# Editing a minibinder against a Streptomyces polyketide beta-ketoacyl synthase

The target is a polyketide beta-ketoacyl synthase from Streptomyces, possibly a single domain of it.

Target sequence: MTVGVVPDSPVRVGPLDHLLARTAVGVARVLAKRSPERICAILTRVRAGSRPATYAQAKRARDTVLTVSVRCCGKNACLPRSLAAVLLCRVRGVWPEWCAGVVAAPPFAGHAWIEAEGHMVDEFLDETTYKKLCRVPPAGGA

Starting binder, the first reference: HLGLAGLLAEILEGARDLDPDEAFKRIVRLVRAWRRANGEPDDEDEIYFMAFLEYLAYMYIKEYLDNQ

Predicted complex (target, then binder):
């Protein structure tokens, strides 16, 4: 299930962070055209060398993506939004858990999101709603 | 979008052992064809997003059937 989102709180975004976030969105849009398994494989390689993100770090990255990209605020944007957030985290040396899954009942509504410290970051539904089908956790969890 | 009916038709063709990239490409083609048949715009971002969602449902159904 996908819904439109807006940033939860004001995020001041400096010129460098603006550039990095917009680049992350651009890369995420390209990556979003691959199969979920291929996305996971690529993210697993990209994750290398990062530390686990705190919730605050993951939330700030996600809010930054939503601030710089109107496209990532759309109801049909959960995939590029989640990918851009995890890529921005990686540039900052950290990694949240990237997840994709479905509600395990017809029509199997799908979603993509990030987690940090065991919790979904600013999602409308809670973690128990989805069956995770893809996950790329912080390094050391592989 | 296609939903369960389209995915079941794919399974009935005996293509369940396809490489993930090939399976995804096939779902993209089905989504594109469905959208064209229903007068939906030829929007690549929307087509690939719908294909991603349908592929997740395919993954779930495949996992469920493999565990029977």
């Amino acid at each position: 299930m996908t819904v439109g989102v807006v940033p939860d709180s004001p995020v001041r975004v400096g010129p460098l962070d603006h550039l990095l976030a917009r680049t992350a969105v651009g890369v995420a849009r390209v990556l979003a055209k691959r199969s979920p398994e291929r996305i996971c494989a690529i993210l697993t390689r990209v994750r290398a060398g990062s530390r686990p993100a705190t919730y605050a770090q993951a939330k700030r990255a996600r809010d930054t993506v939503l601030t710089v990209s109107v496209r990532c605020c759309g109801k049909n944007a959960c995939l590029p939004r989640s990918l851009a957030a995890v890529l921005l985290c990686r540039v900052r040396g950290v990694w949240p858990e990237w997840c994709a899954g479905v509600v395990a009942a017809p029509p199997f509504a799908g979603h993509a999101w990030i987690e940090a410290e065991g919790h979904m970051v600013d999602e409308f539904l809670d973690e128990t709603t989805y069956k995770k089908l893809c996950r790329v956790p912080p390094a050391g969890g592989a | 979008h296609l939903g369960l009916a389209g995915l079941l038709a794919e399974i009935l063709e005996g293509a369940r052992d396809l490489d993930p990239d090939e399976a995804f490409k096939r779902i993209v083609r089905l989504v594109r064809a469905w959208r064209r048949a229903n007068g939906e715009p030829d929007d690549e971002d929307e087509i690939y997003f719908m294909a991603f969602l349908e592929y997740l449902a395919y993954m779930y159904i495949k996992e469920y059937l493999d565990n029977q």

All structures and outcomes here are computed predictions, and none has been confirmed by experiment.

1. What happens with Leu4 to Phe in the binder's first helix and Asp21 to Asn in its second? Computed binding stays level, and neither edit is kept. Leu4 rests against the target's Phe108, whereas Phe4 finds no lasting partner. Neutral Asn21 keeps the hydrogen bond to target Ser35 but gives up the salt bridges to Arg34 and Arg38. A new bridge from binder Asp45 to target Lys33 may compensate.

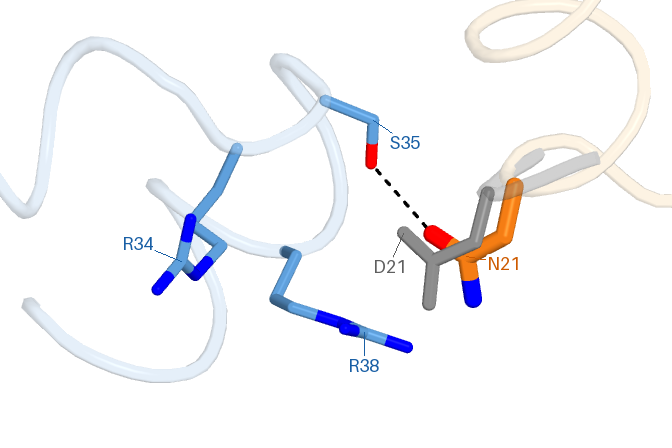
Asp21 to Asn beside Arg34, Ser35 and Arg38, with the old side chain gray, the new one orange and target residues blue. Only one of the repeated predictions is pictured each time, with dashes for its possible hydrogen bonds; the text goes by what most predictions agree on, which may be fewer bonds.

2. How does the binder take Phe49 to Lys, Leu56 to Arg and Glu63 to Met, all in its third helix? Computed binding falls steeply, so the reference stands. In the reference, Phe49 lies against target Asn76, Cys78 and Leu79, Leu56 against Pro36, Ala100 and Leu133, and Glu63 pairs with Lys131. The variant cannot be placed reliably, so its contacts are unknown. Putting charges into largely nonpolar surroundings is a plausible cause.

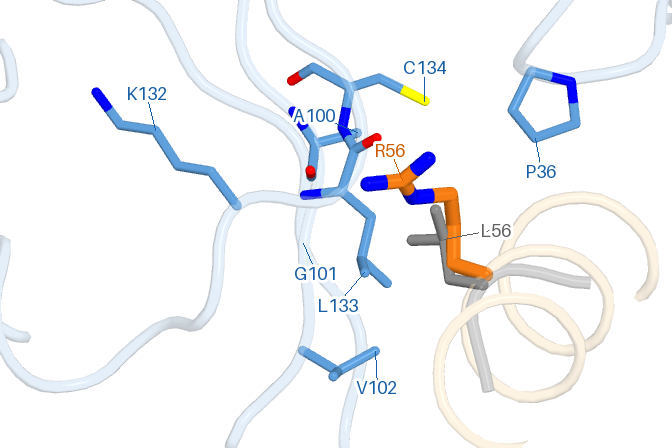
Leu56 to Arg, with the variant laid onto the earlier pose near target Pro36, Ala100 and Leu133.

3. What about removing two rings from the third helix, with Phe49 to Ser and Tyr60 to Met? Computed binding hardly moves, and both edits are dropped. Little Ser49 only grazes target Asn76 and Pro80. Met60 loses Ala104 but still covers the target's Val102, Phe108, Lys131 and Leu133. Binder Phe52 gains contact with target Ile39, Trp98 and Ala100, perhaps making up for the missing rings and for a lost bridge between binder Asp21 and target Arg34.

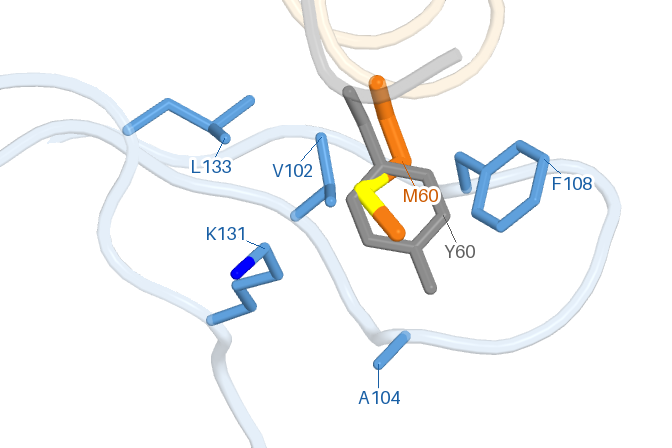
Tyr60 to Met among target Val102, Ala104, Phe108, Lys131 and Leu133.

4. What comes of Asp21 to Ser, Tyr55 to Phe and Ala57 to Phe? Computed binding goes down, and the edits are discarded. Ser21 holds none of the aspartate's links to target Arg34, Ser35 and Arg38. Without a hydroxyl, Phe55 stays on target Pro36 but loses the hydrogen bond to Glu37. Phe57 leans on target Phe108, which alanine only brushed, while binder Tyr60 leaves target Leu133. The lost polar contacts may be the cost, though no edit is tested alone.

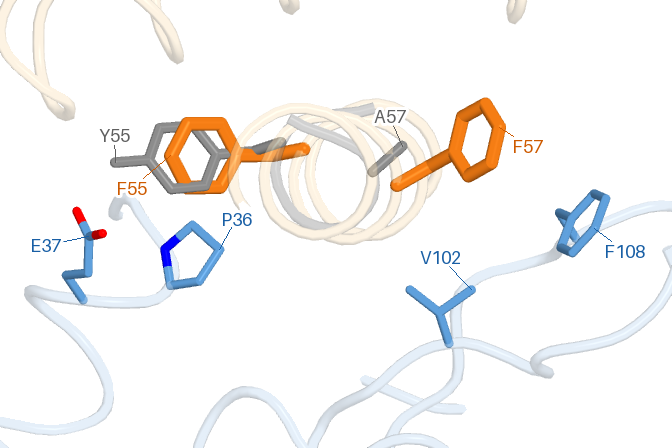
Tyr55 to Phe and Ala57 to Phe near target Pro36, Glu37, Val102 and Phe108.

5. Does it matter if the third helix takes Phe49 to Thr and Ile61 to Val? Computed binding is about the same, leaving the reference in place. Thr49 loses target Cys78, retains Asn76 and Leu79, and hydrogen-bonds to the Asn76 backbone. Val61 reaches target Phe108 as isoleucine does. The bridge from binder Glu63 to target Lys131 disappears, while binder Phe52 trades target Ala112 for Ile39, Trp98 and Ala100.

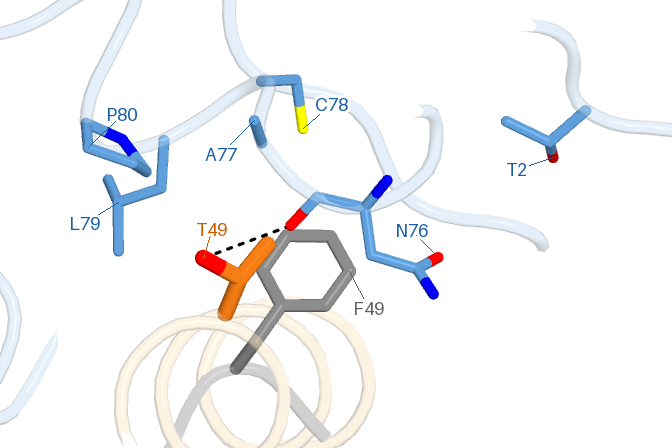
Phe49 to Thr beside the target stretch from Asn76 to Pro80.

6. And Asp21 to Glu with Phe49 to Tyr? Computed binding holds steady, and neither is adopted. The longer Glu21 still bridges to target Arg34 and bonds to Ser35, now through its backbone too, but lies against Arg38 without a salt bridge. Tyr49 keeps target Asn76 and Cys78 and lets go of Leu79. Both edits preserve most of the original chemistry, which fits the result.

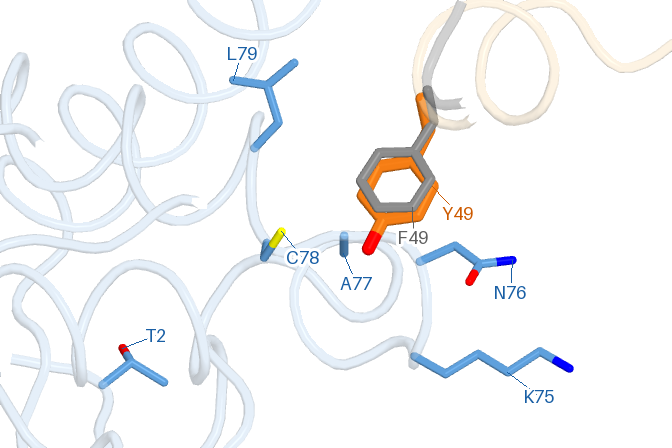
Phe49 to Tyr near target Asn76, Cys78 and Leu79.

7. What follows from Leu4 to Met and Glu63 to Thr, near opposite ends of the binder? There is no real change in computed binding, so the reference remains. Met4 drifts off the target's Phe108, and short, uncharged Thr63 cannot reproduce the salt bridge to target Lys131. Since both contacts vanish without evident cost, they appear to be peripheral.

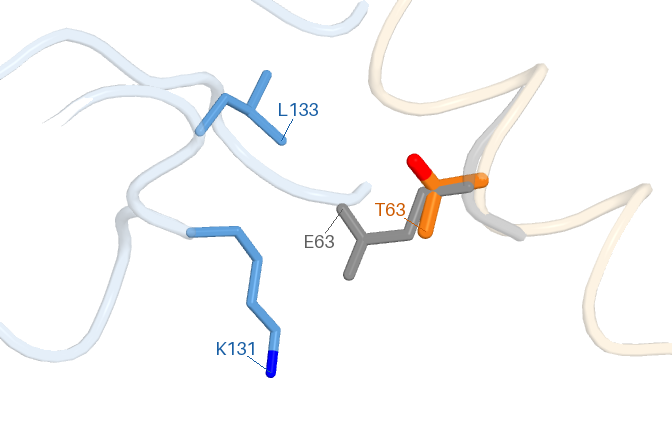
Glu63 to Thr near target Lys131 and Leu133.

8. How does the third helix fare with Phe49 to Leu, Phe52 to Leu and Leu56 to Phe? Computed binding comes out even, and none is retained. The pose shifts. Leu49 and Leu52 both lose the target's Leu79, and Leu52 keeps Pro36 while exchanging Ala112 for Gly110. The larger Phe56 adds target Gly101 and Cys134 to the leucine's partners. Extra nonpolar bulk at 56 may balance the smaller neighbours.

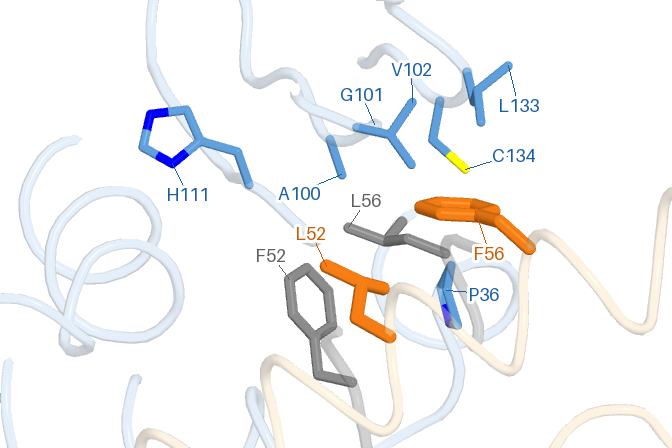
Leu56 to Phe and Phe52 to Leu near target Pro36, Ala100, Gly101, Leu133 and Cys134.

9. What do Phe49 to His and Glu63 to Gln do? They leave computed binding about where it is and are set aside. His49 hydrogen-bonds to the target's Asn76 backbone and touches Ala77 and Cys78, but not Leu79. Neutral Gln63 merely skims target Lys131 and Leu133. As with serine or threonine at 49, binder Phe52 reaches target Ile39, Trp98 and Ala100, which may help explain the tolerance at 49.

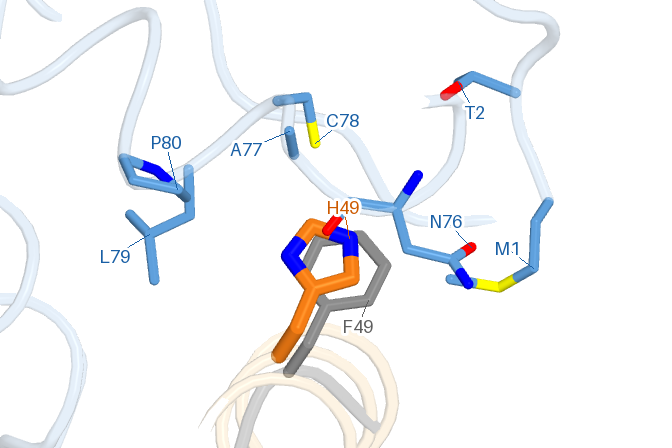
Phe49 to His beside target Asn76, Ala77, Cys78 and Leu79.

10. Where do Phe24 to Val, Glu46 to Tyr and Phe52 to Tyr lead? Computed binding drops sharply, and the variant is rejected. The binder takes a different pose. Phe24, in the second helix, spans target Lys33 through Pro36, and the smaller valine loses that hold. Tyr46 touches target Asn76 without the glutamate's hydrogen bond. Tyr52 leaves target Leu79 and Ala112, lying by Ser35 and Pro36 and bonding to Glu37. Its hydroxyl may suit the nonpolar site poorly, but the loss of Phe24 could matter as much.

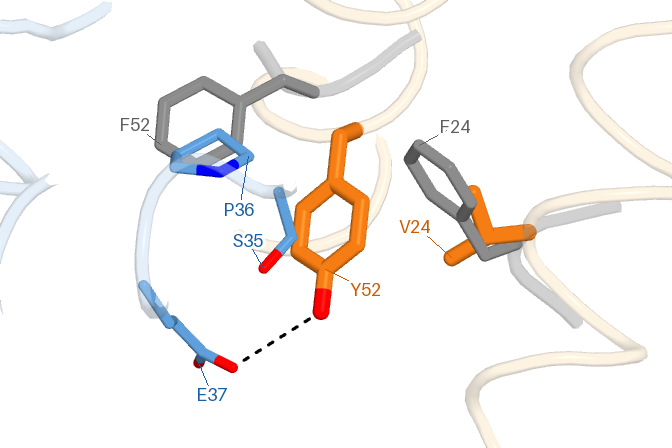
Phe52 to Tyr and Phe24 to Val near target Ser35, Pro36 and Glu37, with the old binder laid onto the new pose.

11. What is the effect of Pro20 to Arg, Asp21 to Glu and Phe52 to Met? Computed binding goes down a long way, and nothing is carried forward. Pro20 sits against target Glu37, which Arg20 scarcely reaches despite its opposite charge. Glu21 holds target Arg34 and Ser35 but not Arg38. Met52 keeps only target Leu79, losing Pro36 and Ala112. Binder Phe49 and Met59 also lose target Leu79 and Cys134, respectively, suggesting a looser fit along the third helix.

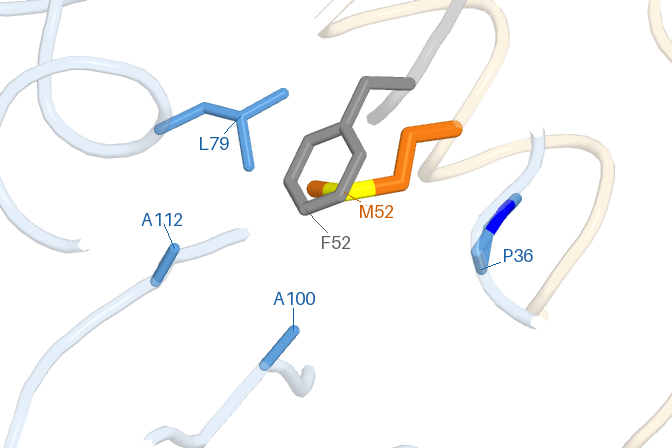
Phe52 to Met among target Pro36, Leu79, Ala100 and Ala112.

12. What if Asp21 to Glu and Phe52 to Met come without the edit at 20? Computed binding still goes down, though less steeply, and the reference is unchanged. Glu21 again holds target Arg34 and Ser35, Met52 touches only target Leu79, and binder Phe49 loses that leucine. Since trial 6 tolerates Glu21, the flexible methionine is the likelier cause. The comparison with trial 11 suggests that Arg20 adds a penalty of its own.

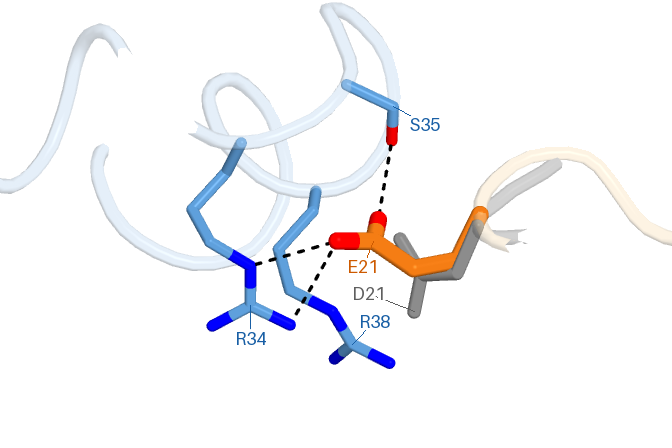
Asp21 to Glu beside target Arg34, Ser35 and Arg38.

13. How do Glu46 to Gln and Tyr60 to Phe play out in the third helix? Computed binding is essentially unaltered, and the pair is not kept. Gln46 preserves the hydrogen bond to target Asn76, which needs no charge. Phe60 loses target Ala104 but retains Val102, Phe108, Lys131 and Leu133, just as methionine does. Nonpolar coverage seems more important here than the hydroxyl.

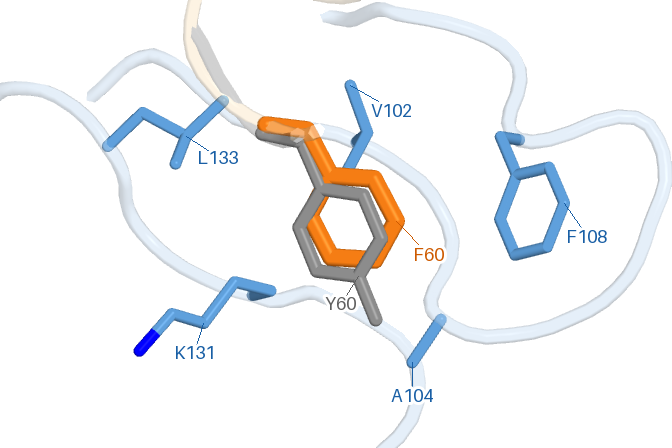
Tyr60 to Phe among target Val102, Ala104, Phe108, Lys131 and Leu133.

14. What results from pairing Asp21 to Glu with Ala57 to Ile? Computed binding shows no clear shift, so the reference stays. Glu21 bridges to target Arg34, bonds to Ser35 and rests against Arg38. Ile57, in the third helix, makes fuller contact with target Phe108 than alanine does. That brings no evident gain, perhaps because binder Tyr60 and Ile61 already cover this ring.

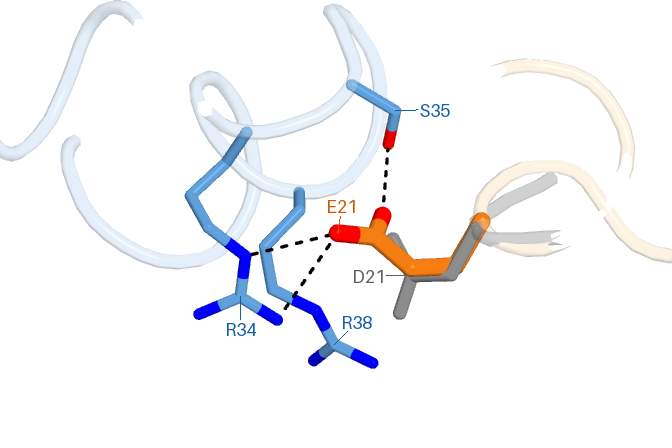
Asp21 to Glu near target Arg34, Ser35 and Arg38.

15. And if Asp21 to Glu is paired with Leu53 to Phe? Computed binding goes up, and this variant becomes the reference. Leu53, in the third helix, meets only target Gly110, while the broader ring also reaches Cys78, Leu79 and His111. Glu21 keeps just its hydrogen bond to target Ser35. Elsewhere, binder Leu8 gains target Phe108 and binder Asp45 bridges to target Lys33, while binder Met59 loosens from target Leu133 and Cys134. Glu21 accompanies no gain in earlier trials, so Phe53 filling spare room is the likelier explanation, though it is never tested alone.

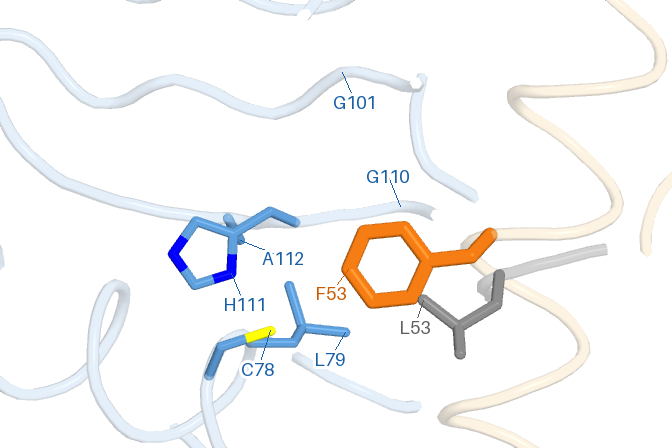
Leu53 to Phe among target Cys78, Leu79, Gly110 and His111.

16. What do Leu4 to Arg, Tyr58 to Phe and Met59 to Arg do to this reference? Computed binding rises, and all three edits are kept. Positions 4 and 58 have no lasting target contact before or after. In the third helix, Met59 only grazes target Leu133, whereas Arg59 lies along it, hydrogen-bonds to its backbone and forms a salt bridge with target Glu37. Binder Pro20 loses its contact with that glutamate. The contacts point to Arg59 as the source of the gain, without isolating it.

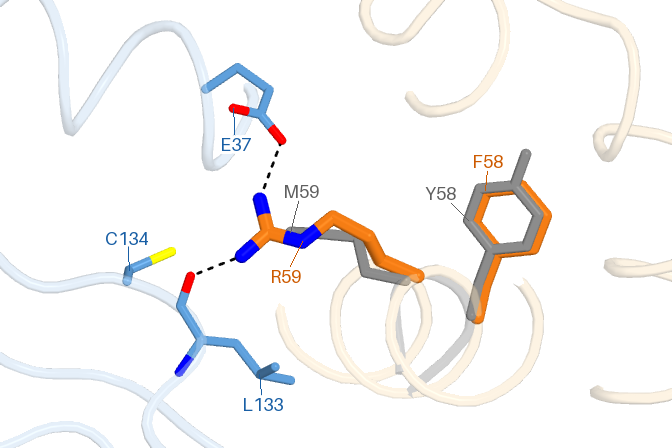
Met59 to Arg and Tyr58 to Phe near target Glu37, Leu133 and Cys134.

The best design overall comes from trial 16 and carries Arg4, Glu21, Phe53, Phe58 and Arg59. Its computed binding is far above that of the start, and its interface is predicted with confidence.

Final binder: HLGRAGLLAEILEGARDLDPEEAFKRIVRLVRAWRRANGEPDDEDEIYFMAFFEYLAFRYIKEYLDNQ

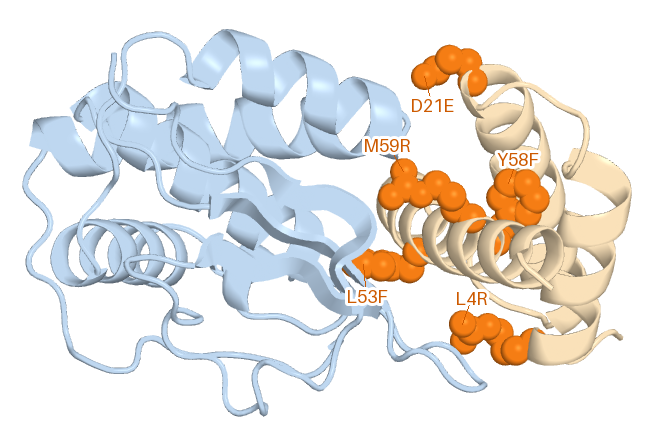
The final complex, with the target pale blue, the binder pale orange and side chains that differ from the start as orange spheres.

The predictions favor a nonpolar face on the binder's third helix. Phe52 covers target Pro36, Ile39, Leu79, Trp98 and Ala100, and Phe53 reaches Cys78, Gly110 and His111. Binder position 56 suits leucine, or phenylalanine alongside smaller neighbours, and position 60 accepts tyrosine, phenylalanine or methionine against target Phe108 and Leu133. From the second helix, Phe24 lies across target Arg34 to Pro36.

Around this core, the favored polar groups complement the target. Binder Arg59 and Tyr55 engage target Glu37, binder Asp45 meets target Arg29, Lys33 and Arg71, and binder position 21 hydrogen-bonds to target Ser35. Binder positions 4 and 63 appear permissive, and 49 accepts varied uncharged side chains.

With the caveat that these edits come in groups, the predictions argue against positive charges at binder positions 49 and 56, methionine or tyrosine at 52, arginine at 20, shrinking Phe24, and removing the polar contacts of 21 and 55 together.